Variants of a nanobody against a Nocardia DUF4258 domain-containing protein

Target, the DUF4258 domain-containing protein from Nocardia: MGRGGDGPPGTKVGPAATDADREALIHELQQAGVKFDPDKLVRIGRNADGKIIFLEQGNPRAGLQHVLSHANDFANKGIPENEIADVVMKAVTQGERVGVSGRDRPIYQIMHNGTLIRVAVTVGSNGFIVGANPVS

Starting nanobody, numbered sequentially along the chain: EVQLVESGGGLVQPGGSLRLSCAASDYIFRRNWIGWYRQAPGKGREFVAAINSRGITDYADSVKGRFTISRDNSKNTVYLQMNSLRAEDTAVYYCAAILPTNIGLKYWGQGTQVTVSS

In silico complex, binder last:
């Protein structure tokens, strides 16, 4: 079954920047046998290990809907609701790991509009973003 | 000691290009985000672009696609290539070192003037 192996040489890390980049990552994810709904896909990208990471609209327990339960926390860090998906995706694909929140949630640091932001992000084994919240 | 020295400012016509340089001490260059901020007359200082030691970049929306930040590790220098310049880009441009701590303390250069005018 389309389990991911080593990524191709020269695979770029980061969120998909164009519709063509997005479609290529969707195709790769489908070839790997990962179940997801392309019509509900909010963001997709590749992390430093070559793994595809993606954010779906989700529900109250997982995905963007769950992340938005922290919208006030993001706003307190200067991140308006319409930027949250981008911030979370940049954190998990390009961020510097700077610690752990709780027992096992990685904390990533990114530069966002000239301000350093730390975000804890939970990613499932298939690359699905379960949740995220800003931290200190 | 923290030292950031900007250069490359000047007068340019709309649609033109200019490249700014920010030379930093080795310690600063290797440990921090280095970025550019600008301040137009009567306005606050606003973010333009930044780059870290791994080459990860961040850009303000207003400059994406027109400005490119880069670094040369052999010269401890960060560059800002500014293309398709507009009158609204007129400002004093400041280089800054942004410490990777949770408070994000900044050290500032002296600034270099960029004027976009016919």
């Amino acid at each position: 079954m389309g389990r991911g192996g080593d990524g191709p040489p020269g695979t770029k890390v980061g969120p998909a920047a164009t519709d063509a980049d997005r479609e290529a990552l969707i195709h790769e994810l489908q070839q790997a046998g990962v179940k997801f709904d392309p019509d509900k896909l909010v963001r997709i990208g590749r992390n430093a290990d070559g793994k595809i990471i993606f954010l779906e609209q989700g529900n109250p327990r997982a995905g963007l809907q769950h992340v938005l339960s922290h919208a006030n926390d993001f706003a307190n860090k200067g991140i308006p609701e319409n930027e949250i998906a981008d911030v979370v995706m940049k954190a998990v694909t390009q961020g510097e790991r700077v610690g752990v929140s709780g027992r096992d949630r990685p904390i990533y640091q990114i530069m966002h509009n000239g301000t350093l932001i730390r975000v804890a992000v939970t990613v499932g084994s298939n690359g699905f973003i379960v949740g995220a919240n800003p931290v200190s | 000691e923290v030292q950031l020295v900007e250069s490359g400012g000047g007068l340019v016509q709309p649609g033109g290009s200019l490249r700014l340089s920010c030379a930093a001490s080795d310690y600063i260059f290797r440990r921090n985000w280095i970025g550019w901020y600008r301040q137009a007359p009567g306005k606050g200082r606003e973010f333009v672009a930044a780059i870290n030691s791994r080459g990860i970049t961040d850009y303000a929306d207003s400059v994406k696609g027109r400005f490119t930040i880069s670094r040369d590790n052999s010269k401890n220098t960060v560059y800002l290539q500014m293309n398709s310049l507009r009158a609204e880009d007129t400002a004093v441009y400041y280089c800054a070192a942004i410490l990777p701590t949770n408070i994000g303390l900044k050290y500032w250069g002296q600034g270099t003037q960029v004027t976009v005018s016919s």

All structures and binding outcomes here come from a structure prediction model, not from measurement.

1. Trp33 to Phe in CDR1, with Leu99 to Arg in CDR3. According to the prediction, the pair makes the binder far worse at holding the target. In the starting design, Trp33 rests against target Met111 and Leu99 only grazes target Leu116. The variant cannot be placed reliably on the target, and the effects of the smaller ring and the new charge cannot be separated. The starting design remains the current lead.

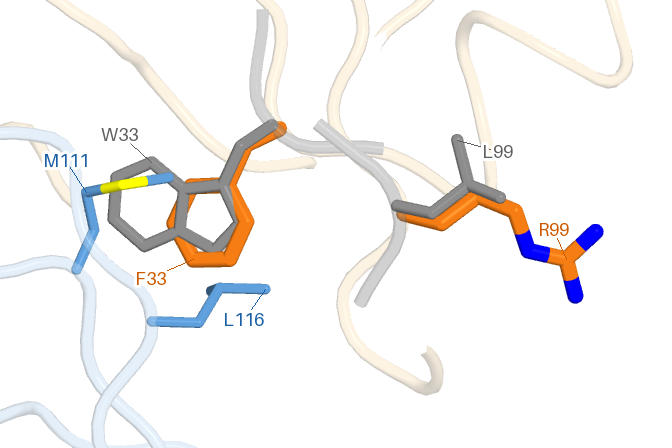
Trp33 to Phe and Leu99 to Arg near target Met111 and Leu116, with old side chains gray, new ones orange and target residues blue. The close-ups each come from a single predicted structure, whose polar contacts are dashed; the description keeps to bonds found in a majority of the models.

2. Arg54 to Ala in CDR2. Computed for this change: weaker binding to the target. Arg54 lies against target Glu96, whereas Ala54 keeps no stable contact. A long, positive side chain probably suits this acidic spot through both reach and charge. Arg54 stays.

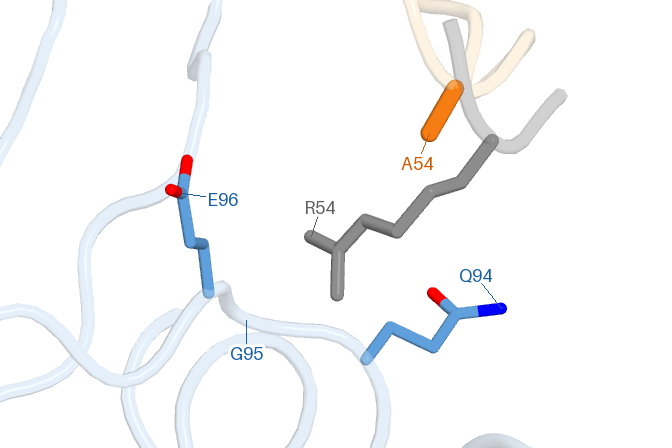
Arg54 to Ala, with target Gln94, Gly95 and Glu96.

3. Trp33 to Pro in CDR1, with Ile98 to Leu in CDR3. This variant should bind the target more tightly than the current lead, by prediction. Pro33 keeps the contact with target Met111 and adds Leu116, while Leu98 keeps target Met111 and trades Leu116 for Thr115. Binder Asn52 now meets Met111 too, though binder Asp58 loses its salt bridge to target Lys90 and its contact with His112. A closer fit around the hydrophobic methionine may outweigh those losses, but neither change can be credited alone. Both are carried forward.

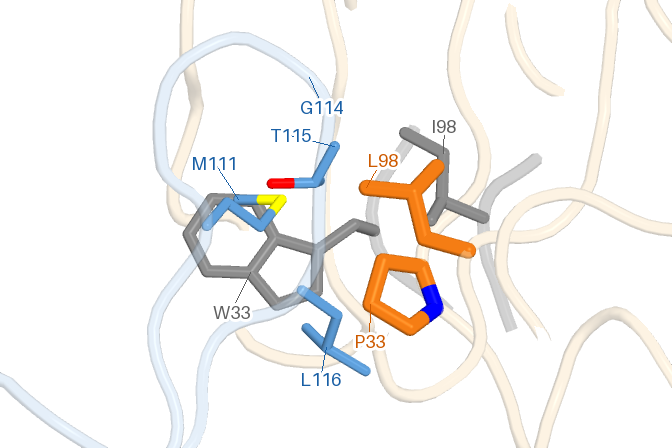
Trp33 to Pro and Ile98 to Leu, with target Met111, Gly114, Thr115 and Leu116.

4. Pro100 to Thr in CDR3. Predicted binding after this change is better than that of the current lead. Pro100 sits against target Leu116 and Arg118; Thr100 retains the first contact and forms a backbone hydrogen bond to Arg118. Binder Ile103 also settles onto both residues, while binder Asp58 gives up its hydrogen bond to the backbone of target Gly114. Removing the proline ring plausibly frees the loop to fit this strand. Thr100 joins the current lead.

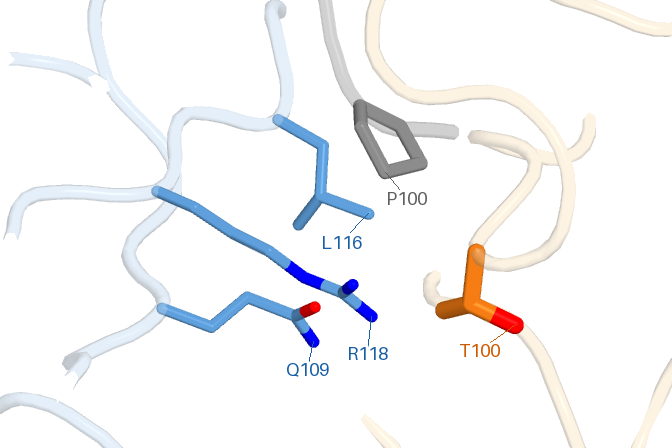
Pro100 to Thr, with the old binder laid onto the new pose beside target Gln109, Leu116 and Arg118.

5. Ile103 to Leu in CDR3. The computed call on binding is about neutral. Leu103 still covers target Leu116 and Arg118 but lacks the isoleucine's contact with Ser136, and binder Asp58 regains its bond to the target Gly114 backbone. Either aliphatic side chain seems to serve here. The current lead keeps Ile103.

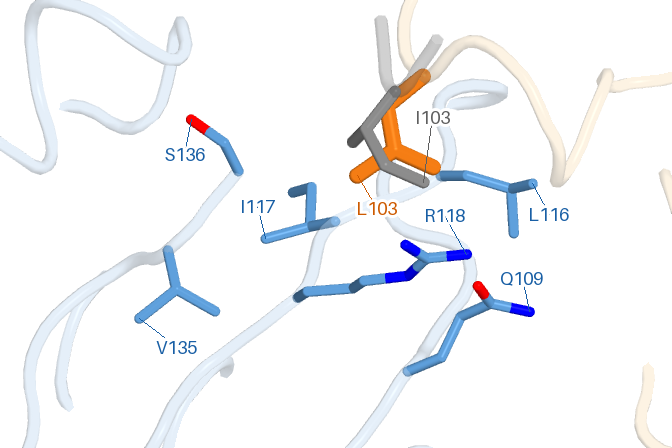
Ile103 to Leu, with target residues including Leu116, Arg118 and Ser136.

6. Pro33 to Tyr in CDR1. According to the prediction, this makes the binder much worse at holding the target. Pro33 nestles against target Met111 and Leu116, and with tyrosine no dependable binding arrangement emerges. Size alone is an incomplete explanation, since the starting design accommodates tryptophan here. The present interface may instead rely on proline's compact shape or its restraint of the loop. Pro33 stays.

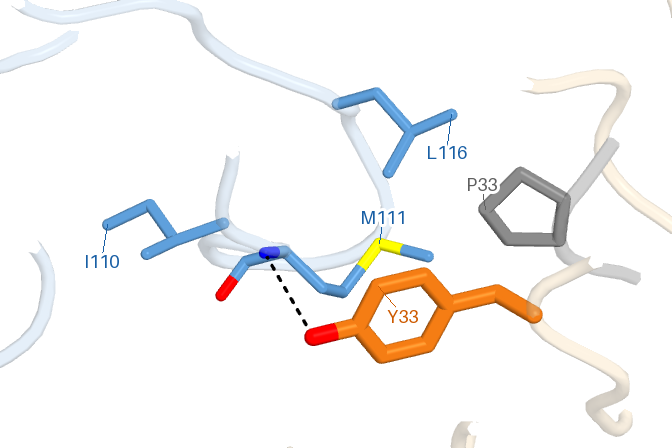
Pro33 to Tyr, with target Ile110, Met111 and Leu116.

7. Ile51 to Val in CDR2. The variant is expected to bind the target about as well as the current lead. Both side chains only brush target Met111, so trimming one carbon appears to cost the interface little. Ile51 is retained.

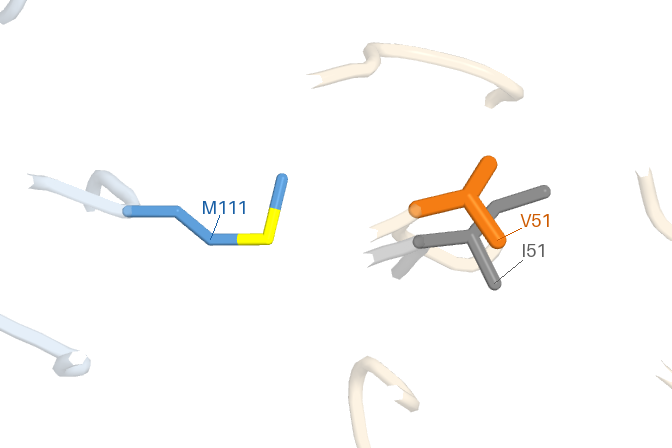
Ile51 to Val, with target Met111.

8. Pro33 to Met in CDR1, with Ile56 to Val in CDR2. Modelled binding after these changes is far worse than that of the current lead. Pro33 contacts target Met111 and Leu116, while Ile56 hardly reaches Met111. The variant's position on the target is too uncertain to give new contacts. Losing the proline is the likelier cause given variant 6, though the pair does not isolate it. Neither change is kept.

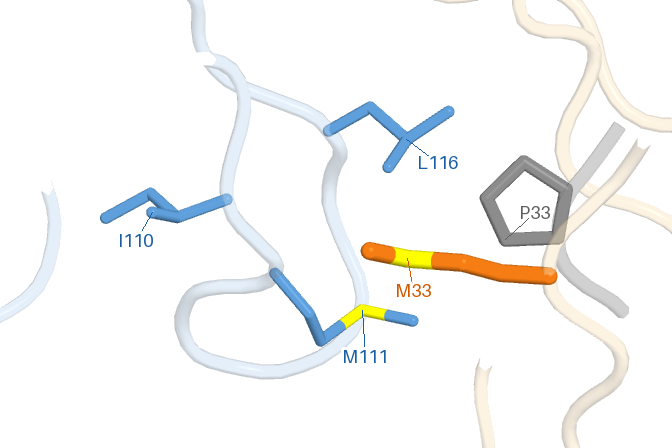
Pro33 to Met, with target Ile110, Met111 and Leu116.

9. Ile51 to Arg in CDR2, with Leu99 to Thr in CDR3. The predicted effect on binding is strongly unfavorable. The original residues make only marginal contact, Ile51 with target Met111 and Leu99 with target Leu116, yet the variant yields no trustworthy complex. The contacts do not explain this; one or both side chains may support the binder's own loops. Both changes are dropped.

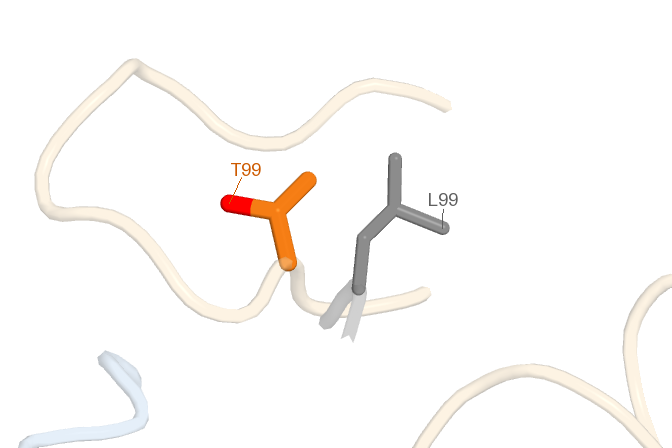
Leu99 to Thr, with no target residue close enough to be drawn.

10. Asp58 to Leu in CDR2. According to the prediction, the change leaves the binder far less able to hold the target. Asp58 hydrogen bonds to the backbone of target Asn113, and the leucine variant finds no well-defined placement. A hydrocarbon side chain cannot make that bond, which may leave the target loop without a polar partner. Asp58 stays.

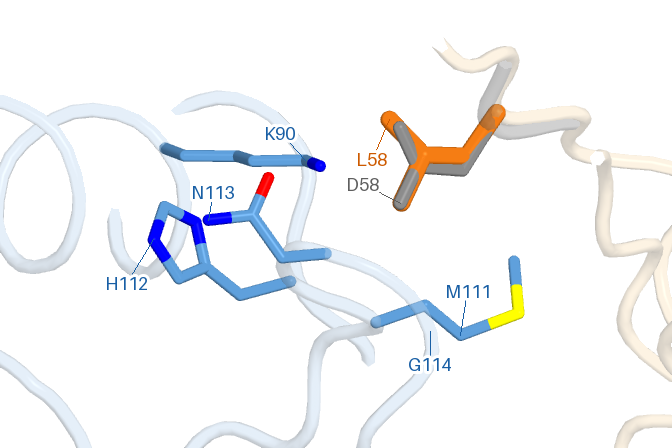
Asp58 to Leu, with the variant laid onto the earlier design's pose beside target Lys90 and Met111 through Gly114.

11. Pro33 to Met in CDR1, with Ile56 to Phe in CDR2. Computed for this pair: much weaker binding. Met33 contacts target Met111 and Leu116 as proline does, and Phe56 swaps a faint touch on Met111 for packing against target Val13 and Gln94. However, the binder shifts. Its Asn52 gains target Glu96 and a hydrogen bond to the Gln94 backbone, its Phe47 leaves target Asn113 for Met111, and its Tyr37 loses both packing and a hydrogen bond at target Gly114. The new contacts apparently cannot replace the framework's grip on that loop. Neither change is kept.

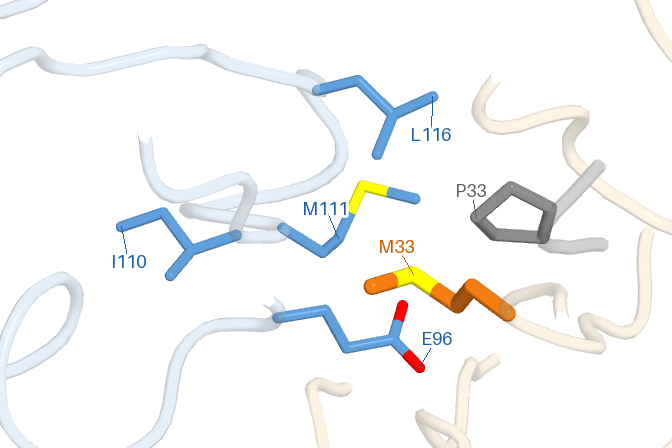
Pro33 to Met, with target Glu96, Ile110, Met111 and Leu116.

12. Asp58 to His in CDR2. This variant is expected to bind far less tightly than the current lead. Aspartate bonds to the backbone of target Asn113, whereas histidine gives no reliable model of the complex. Histidine can form hydrogen bonds, so together with variant 10 this suggests a need for aspartate's short reach or negative charge, beyond polarity alone. The change is dropped.

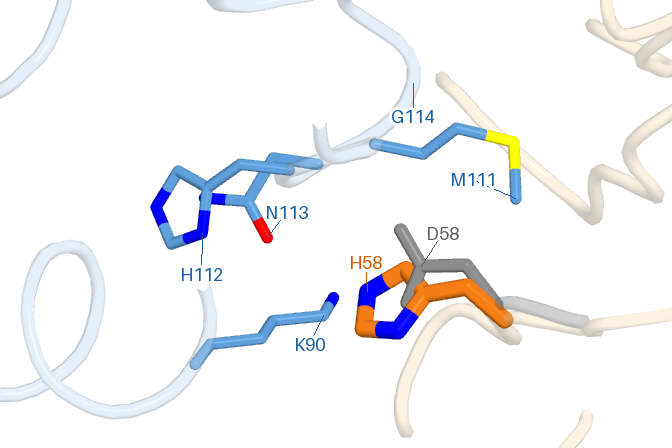
Asp58 to His, with the variant laid onto the earlier design's pose beside target Lys90 and Met111 through Gly114.

13. Lys106 to Ser in CDR3. Predicted binding after this change is much worse than that of the current lead. Lys106 donates a hydrogen bond to the backbone of target Gly114, and with serine the binder's placement becomes uncertain. Serine is probably too short to span the same gap. Lys106 stays.

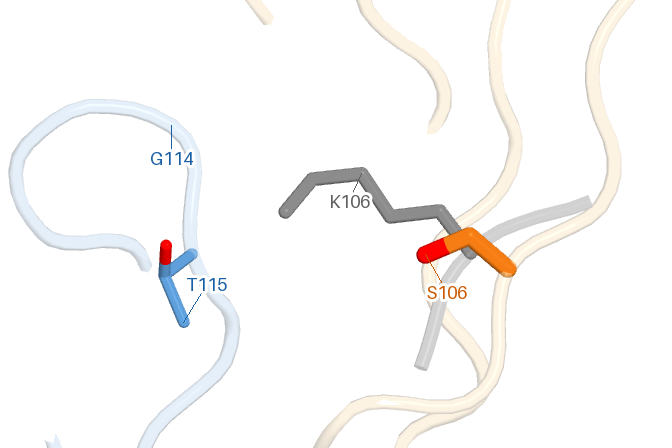
Lys106 to Ser, with the variant laid onto the earlier design's pose beside target Gly114 and Thr115.

14. Leu99 to Gly in CDR3. The computed call on binding is strongly unfavorable. Leu99 merely skims target Leu116, whereas Gly99 forms a backbone-to-backbone hydrogen bond with it, and binder Asp58 recovers its bond to target Gly114. But binder Thr100 loses its bond to target Arg118, and binder Ile103 comes off target Leu116 and Arg118. Flexible glycine seems to let the loop rearrange at its neighbors' expense. Leu99 is retained.

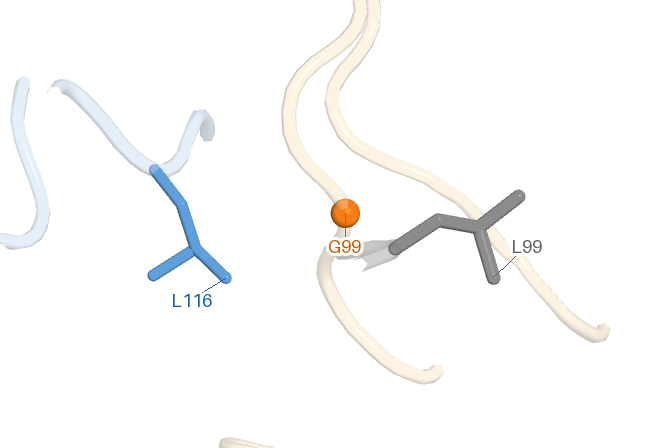
Leu99 to Gly, with target Leu116.

15. Ile56 to Asp in CDR2. According to the prediction, this makes the binder better at holding the target. Old and new side chains alike make only glancing contact with target Met111, so the contacts do not explain the gain. A charged group may simply suit a position with so little packing. Asp56 is carried forward.

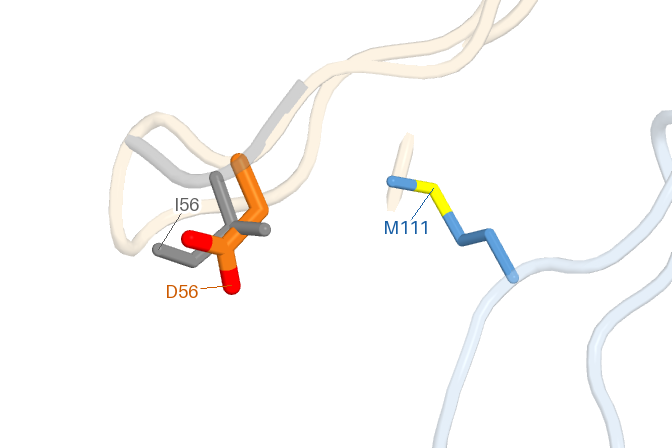
Ile56 to Asp, with target Met111.

16. Leu98 to Ala in CDR3. Computed for this change: far weaker binding. In the current lead, Leu98 spans target Met111 and Leu116; Ala98 reaches only Leu116. Binder Lys106 gains a hydrogen bond to target Thr115, but binder Tyr37, Arg54 and Ile103 lose their packing against target Gly114, Glu96 and Ser136, respectively. Leucine's hydrophobic bulk probably helps seat the wider interface. Leu98 stays.

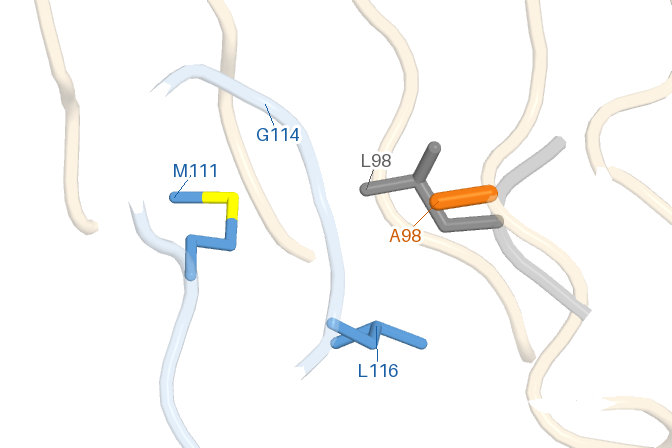
Leu98 to Ala, with target Met111, Gly114 and Leu116.

The best design overall is variant 15, which combines Trp33 to Pro, Ile56 to Asp, Ile98 to Leu and Pro100 to Thr. Its predicted binding is far better than that of the starting design, and its interface is modelled with confidence.

Final sequence: EVQLVESGGGLVQPGGSLRLSCAASDYIFRRNPIGWYRQAPGKGREFVAAINSRGDTDYADSVKGRFTISRDNSKNTVYLQMNSLRAEDTAVYYCAALLTTNIGLKYWGQGTQVTVSS

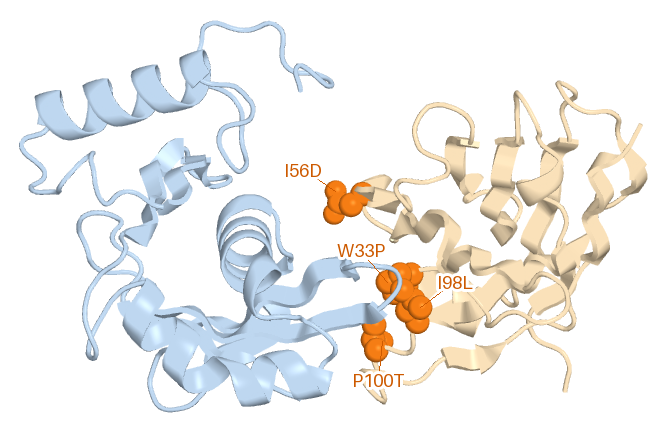
The whole final complex, with the target pale blue, the binder pale orange and side chains that differ from the start as orange spheres.

The predictions favor a binder that covers target Met111 and Leu116 with well-fitting nonpolar side chains, here Pro33 and Leu98, with Asn52 alongside. At the target's Asn113 and Gly114 loop, they favor side chains that hydrogen bond to the backbone, namely binder Tyr37, Asp58 and Lys106, with Phe47 packing beside them. Binder Thr100 and an aliphatic Ile or Leu at 103 suit target Leu116 and Arg118, and the long, positive binder Arg54 suits target Glu96. Asp is preferred to Ile at binder position 56, for reasons the contacts leave open.

The predictions argue against shortening binder residues 54, 98 or 106 and against Leu or His at 58. Every variant that replaces binder Pro33 or Leu99 also fares much worse, although only Tyr33 and Gly99 are tested alone. Above all, they favor preserving the fit along the target from Met111 to Arg118 over adding contacts that disturb it.